Researcher: How does a helical binder grip a site that mixes exposed loop backbone, nonpolar side chains and charges? The target is a GAF domain-containing protein from Bacillaceae.

Target sequence: MDKSNLLDELRLEIGLVRDQVETLSSFYIGITRKFANLMQDRWSSVAIYETTSNAFIMKVCAGPCYLERLIPFGESILSTVAIRGELLFQEEANLQKVFLPFYKDHHLLGIITGHIPKESYEITEEDFSFVKEVGRFIEVQHEIFYPSNYRG

Starting minibinder, 63 residues: MSEEEKEKKEFLIEQLFNVKQLMKTAINQVEKSESVERVEKVLERAKEGAEASFKNMIKEAKQ

A model of the two together, with the target as the first chain:
């Protein structure tokens, strides 16, 4: 299965999760597991962190955890991603790292993290675009669970 | 057992399962490998993932 077809299948599977869950936490778990199931020989790990008042907290991790469950603001790559406000890609030794922040309005809701061994899978613009799509799905789903107040 | 202690235990159990799946993937990759160089890279990668995960699991257990 080529990359385009693989990502199309993942889009469908993630869309199905949306119809099967009643909470944001269940949504994070569902999409992360679908991602891991389809990408397991390519992406070593996928995790979603939620932003709190003082830290990033891992809500789900499929695959080995490359980062701590609780990460205080200030000294981590997650804080760098929060400051930049856009997808961050890094390569270190044999590992590709992808970080995507997602928002409600101007408030950071969380960060998608991915760790991909270089020899398992070549990250390209198709992958970056797909991760951004997942971020947008999360943002839309958050609006469904916590509708914005527009009275005023 | 407190709700916080229960959540910590569940996280640790889930991470142990993830390491188990990492090892299963490594076994399959070694079986399919056609060179010593490929086997070495598969083993090094599995070791790295497991070490990172156990480091984080031990941190969580100590909290």
């Amino acid at each position: 299965m080529d990359k385009s077809n693989l990502l199309d299948e993942l889009r469908l599977e993630i869309g199905l999760v949306r119809d099967q869950v009643e909470t944001l936490s269940s949504f994070y778990i569902g999409i992360t597991r679908k991602f891991a199931n389809l990408m397991q020989d390519r992406w070593s790990s996928v995790a979603i962190y939620e932003t709190t008042s003082n830290a990033f907290i891992m809500k789900v991790c499929a695959g080995p955890c490359y980062l701590e469950r609780l990460i205080p603001f200030g000294e981590s790559i997650l804080s760098t991603v929060a400051i930049r406000g856009e997808l961050l890609f890094q390569e270190e030794a044999n590992l590709q790292k992808v970080f995507l922040p997602f928002y409600k309005d101007h408030h950071l809701l969380g960060i998608i993290t991915g760790h991909i061994p270089k020899e398992s899978y070549e990250i390209t613009e198709e992958d970056f675009s797909f991760v951004k799509e997942v971020g947008r799905f999360i943002e839309v789903q958050h609006e469904i669970f916590y509708p914005s107040n527009y009275r005023g | 057992m407190s709700e916080e202690e229960k959540e910590k235990k569940e996280f640790l159990i889930e991470q142990l399962f993830n390491v188990k799946q990492l090892m299963k993937t490594a076994i399959n990759q070694v079986e399919k490998s056609e060179s010593v160089e490929r086997v070495e890279k598969v083993l090094e990668r599995a070791k790295e993932g497991a070490e990172a995960s156990f480091k984080n699991m031990i941190k969580e257990a100590k909290q």

Modeller: Its two helices begin against the target loop from Gly63 to Arg69. All structures and binding effects here are computed predictions, not measurements. Every substitution is in the binder, and each design is compared with the parent, the best so far, which only an improvement replaces.

Researcher: Does valine 42 to alanine damage binding?

Modeller: It doesn't; predicted binding improves greatly, making this the parent. On helix 2, Val42 has no steady contact, whereas alanine grazes target Trp43. Binder Leu22 and Thr25 now also meet that ring, so the smaller side chain may let the helices settle around it.

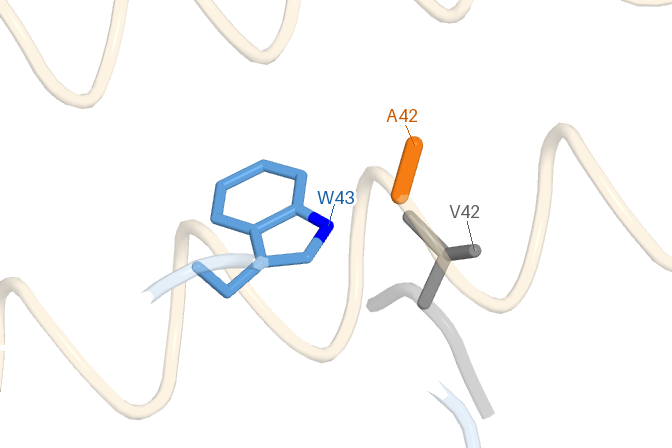
Valine 42 to alanine beside Trp43, with the old side chain gray, the new orange and target residues blue. These views use one predicted model apiece and draw its polar contacts as dashes; the text follows the consensus of the predictions, so the two can differ.

Researcher: Is binding preserved, improved or reduced after phenylalanine 11 to tyrosine, leucine 22 to valine and alanine 46 to serine?

Modeller: Sharply reduced, in the prediction, with no reliable pose. In the parent, Phe11 lies against target Met58, Cys65 and Arg69, and the other two touch target Trp43. Added hydroxyls or a shorter side chain could spoil that packing.

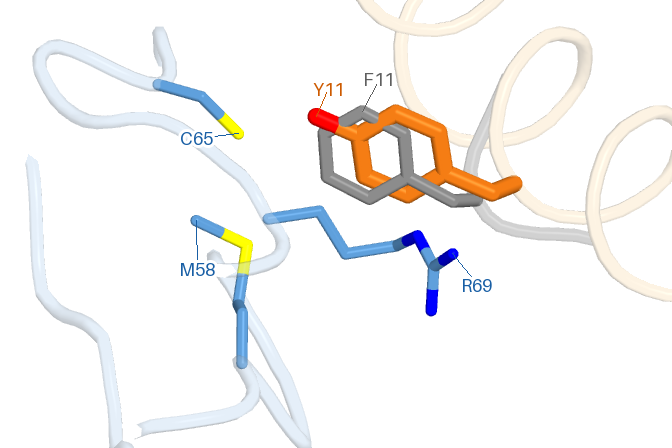
Phenylalanine 11 to tyrosine near target Met58, Cys65 and Arg69.

Researcher: Up, down or flat for arginine 45 to leucine?

Modeller: Far down, as modelled. Leucine keeps target Pro117 but loses arginine's contact with target Trp43 and its salt bridge to Glu119. Helix 1 packing also thins, and the new backbone hydrogen bonds apparently cannot compensate in this parent.

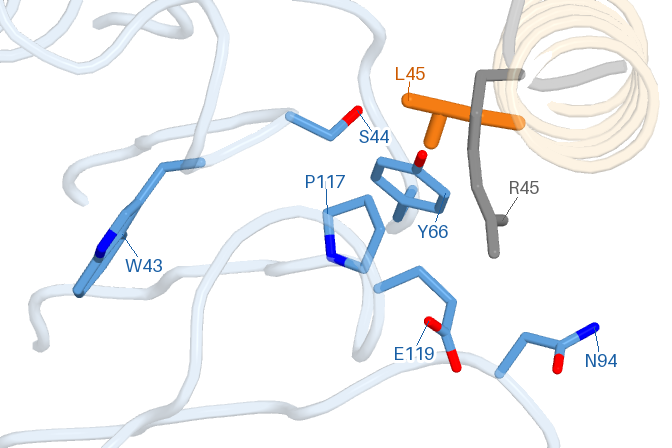
Arginine 45 to leucine near target Trp43, Pro117 and Glu119.

Researcher: Does asparagine 28 to lysine hurt binding?

Modeller: It does; predicted binding suffers. Asn28, on helix 1, has no steady partner, and lysine only brushes target Gln40. Binder Leu22 and Thr25 come off target Trp43, which may be the cost.

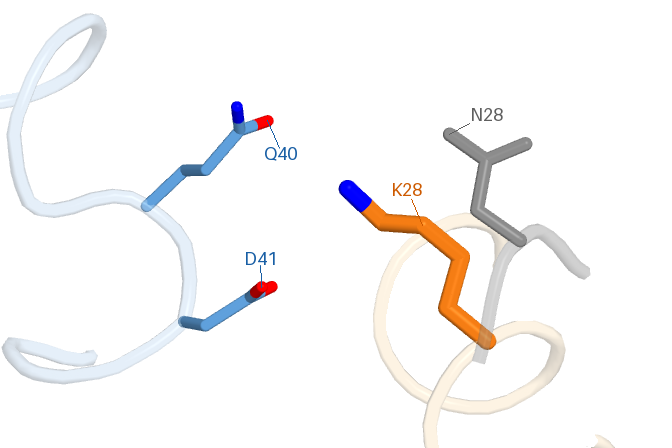
Asparagine 28 to lysine near target Gln40 and Asp41.

Researcher: Is binding preserved, improved or reduced with glutamate 7 to aspartate and phenylalanine 11 to tryptophan?

Modeller: Improved, by prediction, and both carry forward. Position 7 still skims target Arg69, while Trp11 keeps phenylalanine's target partners, Met58, Cys65 and Arg69. Its broader ring may cover them better, though neither substitution is isolated.

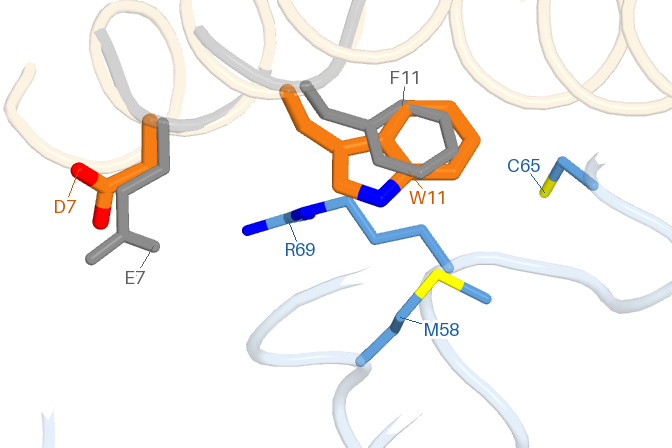
Phenylalanine 11 to tryptophan and glutamate 7 to aspartate near target Met58, Cys65 and Arg69.

Researcher: Up, down or flat for threonine 25 to leucine, alanine 26 to proline and arginine 45 to glutamate?

Modeller: Far down, with no trustworthy pose predicted. All three original residues touch target Trp43. Proline probably disrupts helix 1, and glutamate would face the like charge of target Glu119.

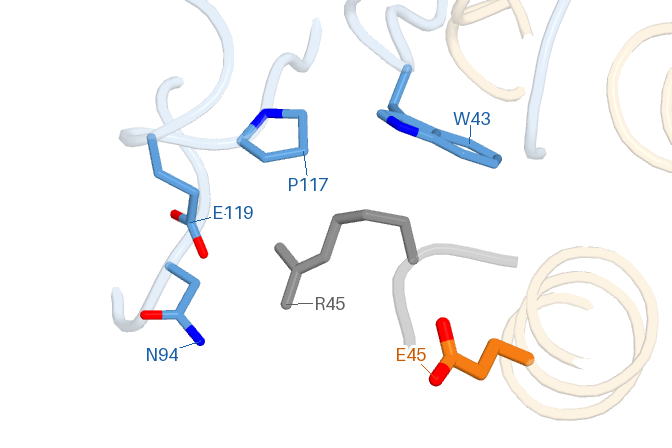
Arginine 45 to glutamate, laid onto the parent's pose, near target Trp43, Pro117 and Glu119.

Researcher: Do glutamate 14 to arginine and glycine 49 to serine damage binding?

Modeller: They do; modelled binding suffers badly, and the pose is uncertain. Glu14 lightly touches target Cys61, as Gly49 does target Pro64 and Tyr66. Serine might crowd that loop, and arginine might repel target Arg33, which pairs with Glu14 in the starting design.

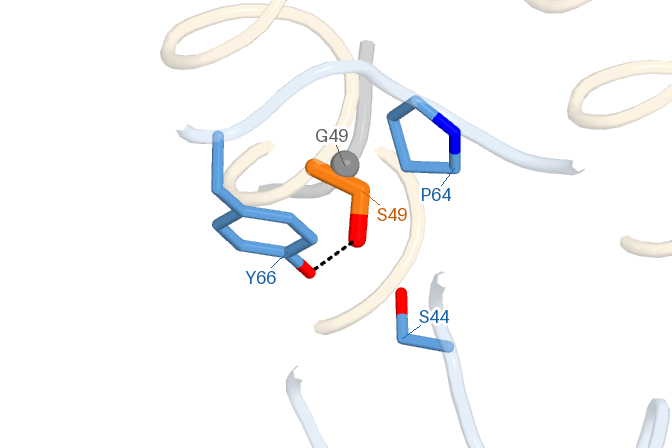
Glycine 49 to serine near target Ser44, Pro64 and Tyr66.

Researcher: Is binding preserved after lysine 41 to glutamate and serine 53 to alanine?

Modeller: It is predicted to be greatly reduced. Alanine touches target Pro64 but lacks the hydroxyl that Ser53 offers the backbone of target Cys65. Binder position 41 still grazes target Glu119, now with a like charge. Either could be responsible.

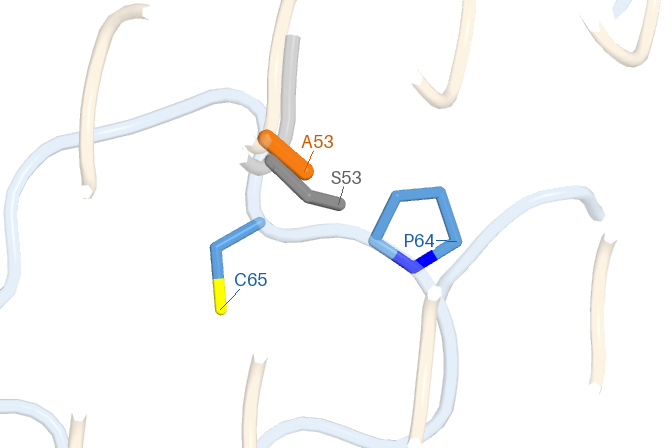
Serine 53 to alanine near target Pro64 and Cys65.

Researcher: Up, down or flat for threonine 25 to serine and asparagine 56 to threonine?

Modeller: Far down, as computed. Position 25 trades packing against target Trp43 for a hydrogen bond to target Gln40. Position 56 still bonds to the target's Cys65 backbone but loses its Leu67. The lost packing plausibly outweighs the new bond.

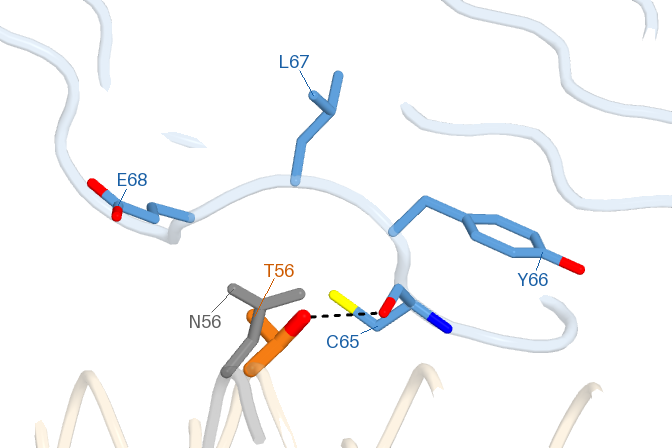
Asparagine 56 to threonine near target Cys65 and Leu67.

Researcher: Do tryptophan 11 to phenylalanine and glutamate 60 to tyrosine harm binding?

Modeller: They do; expected binding falls steeply. The smaller ring at 11 no longer reaches target Cys65, and tyrosine rests against target Arg69 without glutamate's salt bridge. Both losses may contribute.

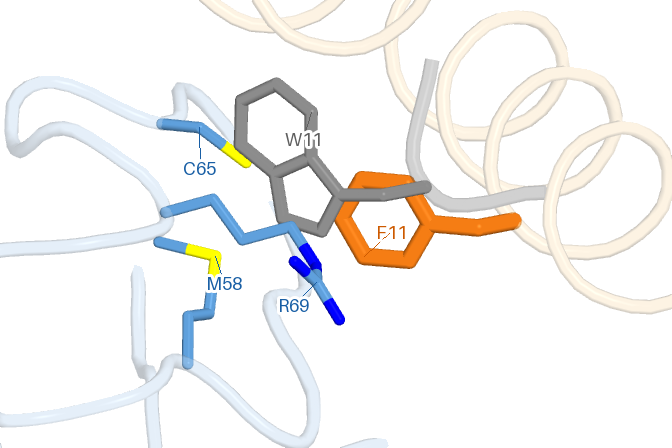
Tryptophan 11 to phenylalanine near target Met58, Cys65 and Arg69.

Researcher: Is binding preserved, improved or reduced by threonine 25 to serine, arginine 45 to asparagine and glutamate 60 to phenylalanine?

Modeller: Much reduced, in the model. Salt bridges to target Glu119 and Arg69 disappear, and positions 25 and 45 both leave target Trp43. New hydrogen bonds to target Asp41 seem a poor exchange.

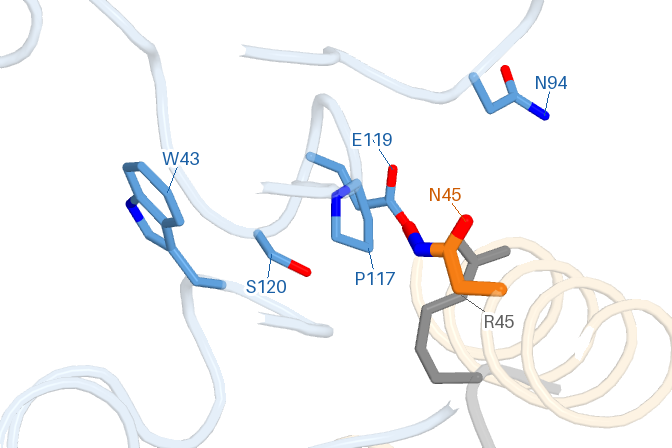
Arginine 45 to asparagine near target Trp43, Pro117 and Glu119.

Researcher: Up, down or flat for glutamate 4 to aspartate, alanine 52 to valine and asparagine 56 to glutamine?

Modeller: About flat, by prediction, so the parent stays. Position 4 loses its salt bridge to target Arg69, while valine, like alanine, meets target Tyr66. The longer Gln56 spreads along target Cys65 to Glu68 with different backbone hydrogen bonds, perhaps offsetting the loss.

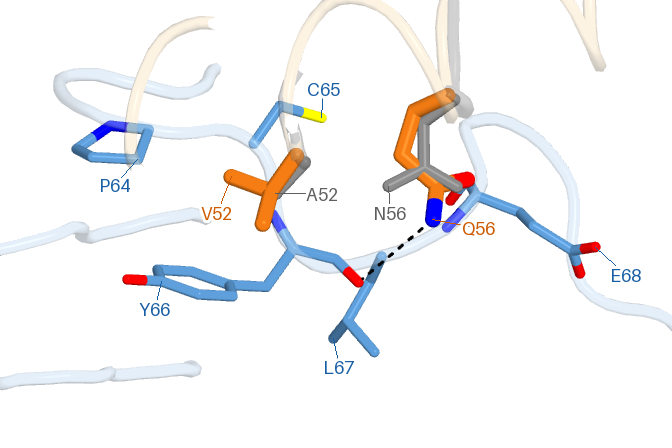
Asparagine 56 to glutamine and alanine 52 to valine along target Pro64 to Glu68.

Researcher: Does lysine 8 to isoleucine damage binding?

Modeller: It does; predicted binding suffers heavily. Either residue merely brushes target Arg69, so local contacts don't explain it. Farther along helix 1, Leu22 and Thr25 lose target Trp43.

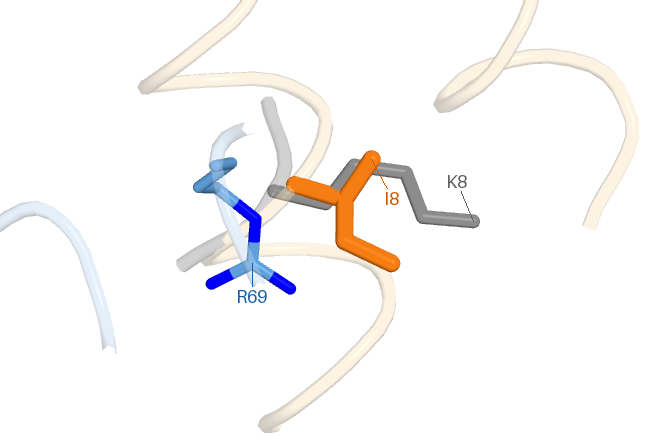
Lysine 8 to isoleucine near target Arg69.

Researcher: Is binding preserved with tryptophan 11 to tyrosine, glutamine 29 to tryptophan and alanine 52 to isoleucine?

Modeller: No, computed binding is greatly reduced. Tyr11 keeps target Arg69 but loses Met58 and Cys65. Trp29 still touches target Trp43, without glutamine's hydrogen bonds to it and to the target's Asp41 backbone. Ile52 retains target Tyr66, so the other two look likelier causes.

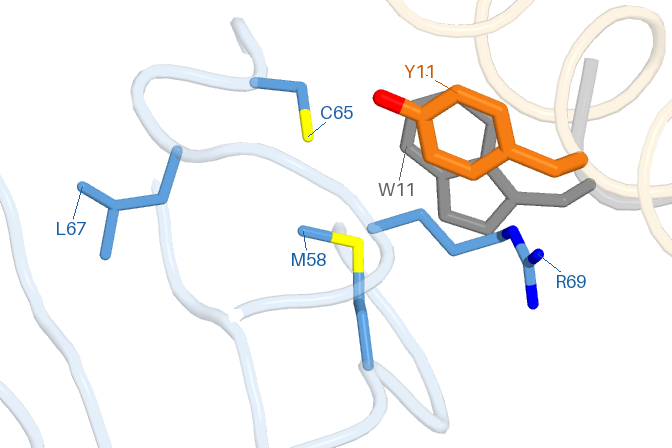
Tryptophan 11 to tyrosine near target Met58, Cys65 and Arg69.

Researcher: Up, down or flat for glutamate 60 to tyrosine alone?

Modeller: Far down, as predicted. Contact with target Arg69 survives, but the salt bridge goes, as does some distant packing on target Trp43. This end of helix 2 seems to need the negative charge.

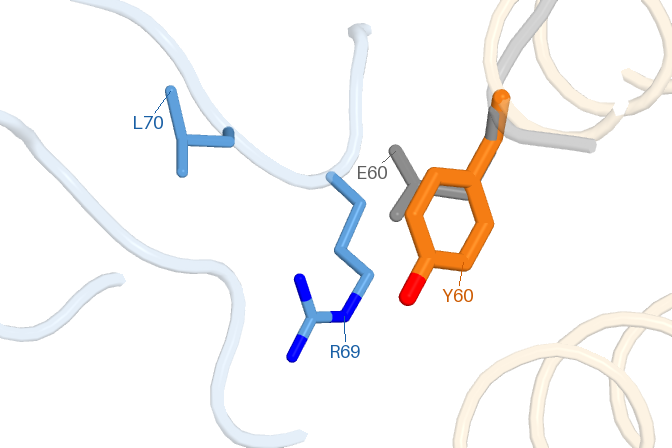
Glutamate 60 to tyrosine near target Arg69 and Leu70.

Researcher: Do lysine 8 to tryptophan, tryptophan 11 to tyrosine and lysine 59 to isoleucine hurt binding?

Modeller: They do; modelled binding drops sharply, leaving no dependable pose. Isoleucine cannot reproduce Lys59's salt bridge to target Glu68, and the other two alter residues beside target Arg69. Their effects can't be separated.

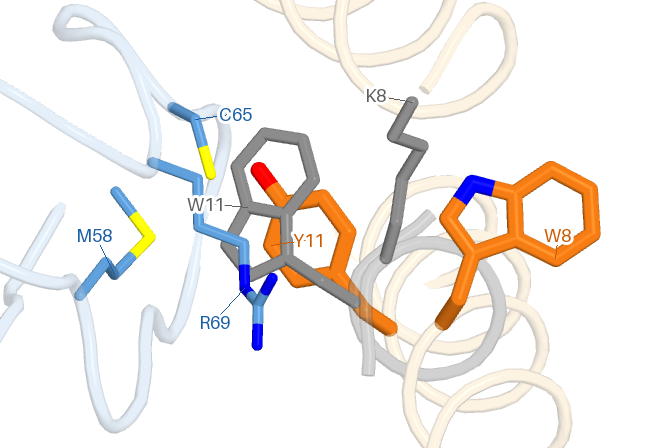
Tryptophan 11 to tyrosine and lysine 8 to tryptophan near target Met58, Cys65 and Arg69.

Researcher: Is binding preserved, improved or reduced after phenylalanine 17 to leucine, asparagine 28 to lysine and arginine 45 to leucine?

Modeller: Improved, in the prediction, and this becomes the parent. Previously unengaged, position 28 forms a salt bridge with target Asp41. Leu45 gives up target Glu119 but holds both Trp43 and Pro117. Binder Gln21 and Glu48 gain hydrogen bonds to target Gln40 and Asn94, respectively. Position 17 has no steady contact either way. Lys28 and Leu45 each fare worse alone in an earlier parent, so their value appears to depend on the surrounding sequence.

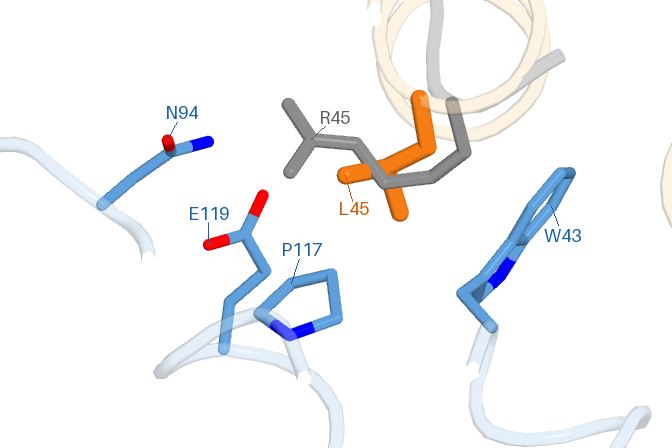
Arginine 45 to leucine near target Trp43, Asn94, Pro117 and Glu119.

Researcher: Up, down or flat for tryptophan 11 to phenylalanine, glutamine 29 to glutamate and alanine 42 to isoleucine?

Modeller: Far down, with no convincing pose computed. Glutamate could repel target Asp41, whose backbone Gln29 bonds to. Isoleucine may crowd target Trp43, and phenylalanine offers less surface near target Cys65.

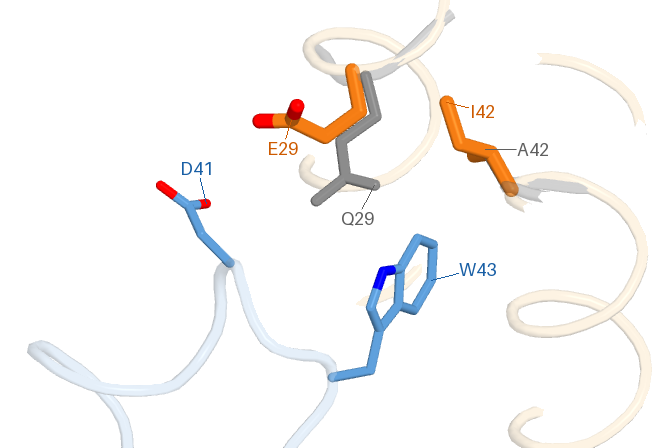
Glutamine 29 to glutamate and alanine 42 to isoleucine, laid onto the parent's pose, near target Asp41 and Trp43.

Researcher: Which design is best overall?

Modeller: The one carrying Asp7, Trp11, Leu17, Lys28, Ala42 and Leu45. It is predicted to bind far better than the start, with a confidently modelled interface.

Its sequence: MSEEEKDKKEWLIEQLLNVKQLMKTAIKQVEKSESVERVEKALELAKEGAEASFKNMIKEAKQ

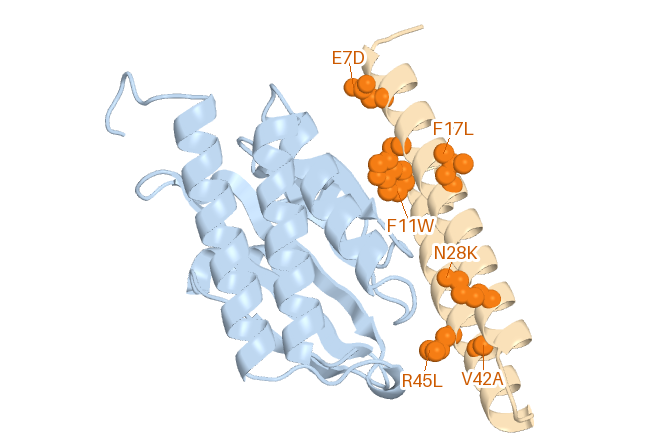
The final complex, with the target pale blue, the binder pale orange and side chains that differ from the start as orange spheres.

Researcher: What does this target want from a binder?

Modeller: The predictions favor enclosing target Trp43 with binder Leu22, Thr25, Ala26, Leu45 and Ala46, with Gln29 adding hydrogen bonds and a small residue at 42 apparently leaving room. They favor a broad ring at 11 over target Met58, Cys65 and Arg69, and polar side chains at 18, 53 and 56 to meet exposed target backbone. Charges pair up around these: binder Glu14, Lys28, Lys59 and Glu60 with target Arg33, Asp41, Glu68 and Arg69, respectively.

They disfavor an aromatic in place of Glu60, isoleucine at 8 and bulk at 42. Less certainly, they argue against proline within helix 1 and acids facing target Asp41 or Glu119. Lys28 and Leu45 are favored only in combination, alongside Leu17, and new hydrogen bonds repeatedly fail to rescue designs that lose packing around target Trp43.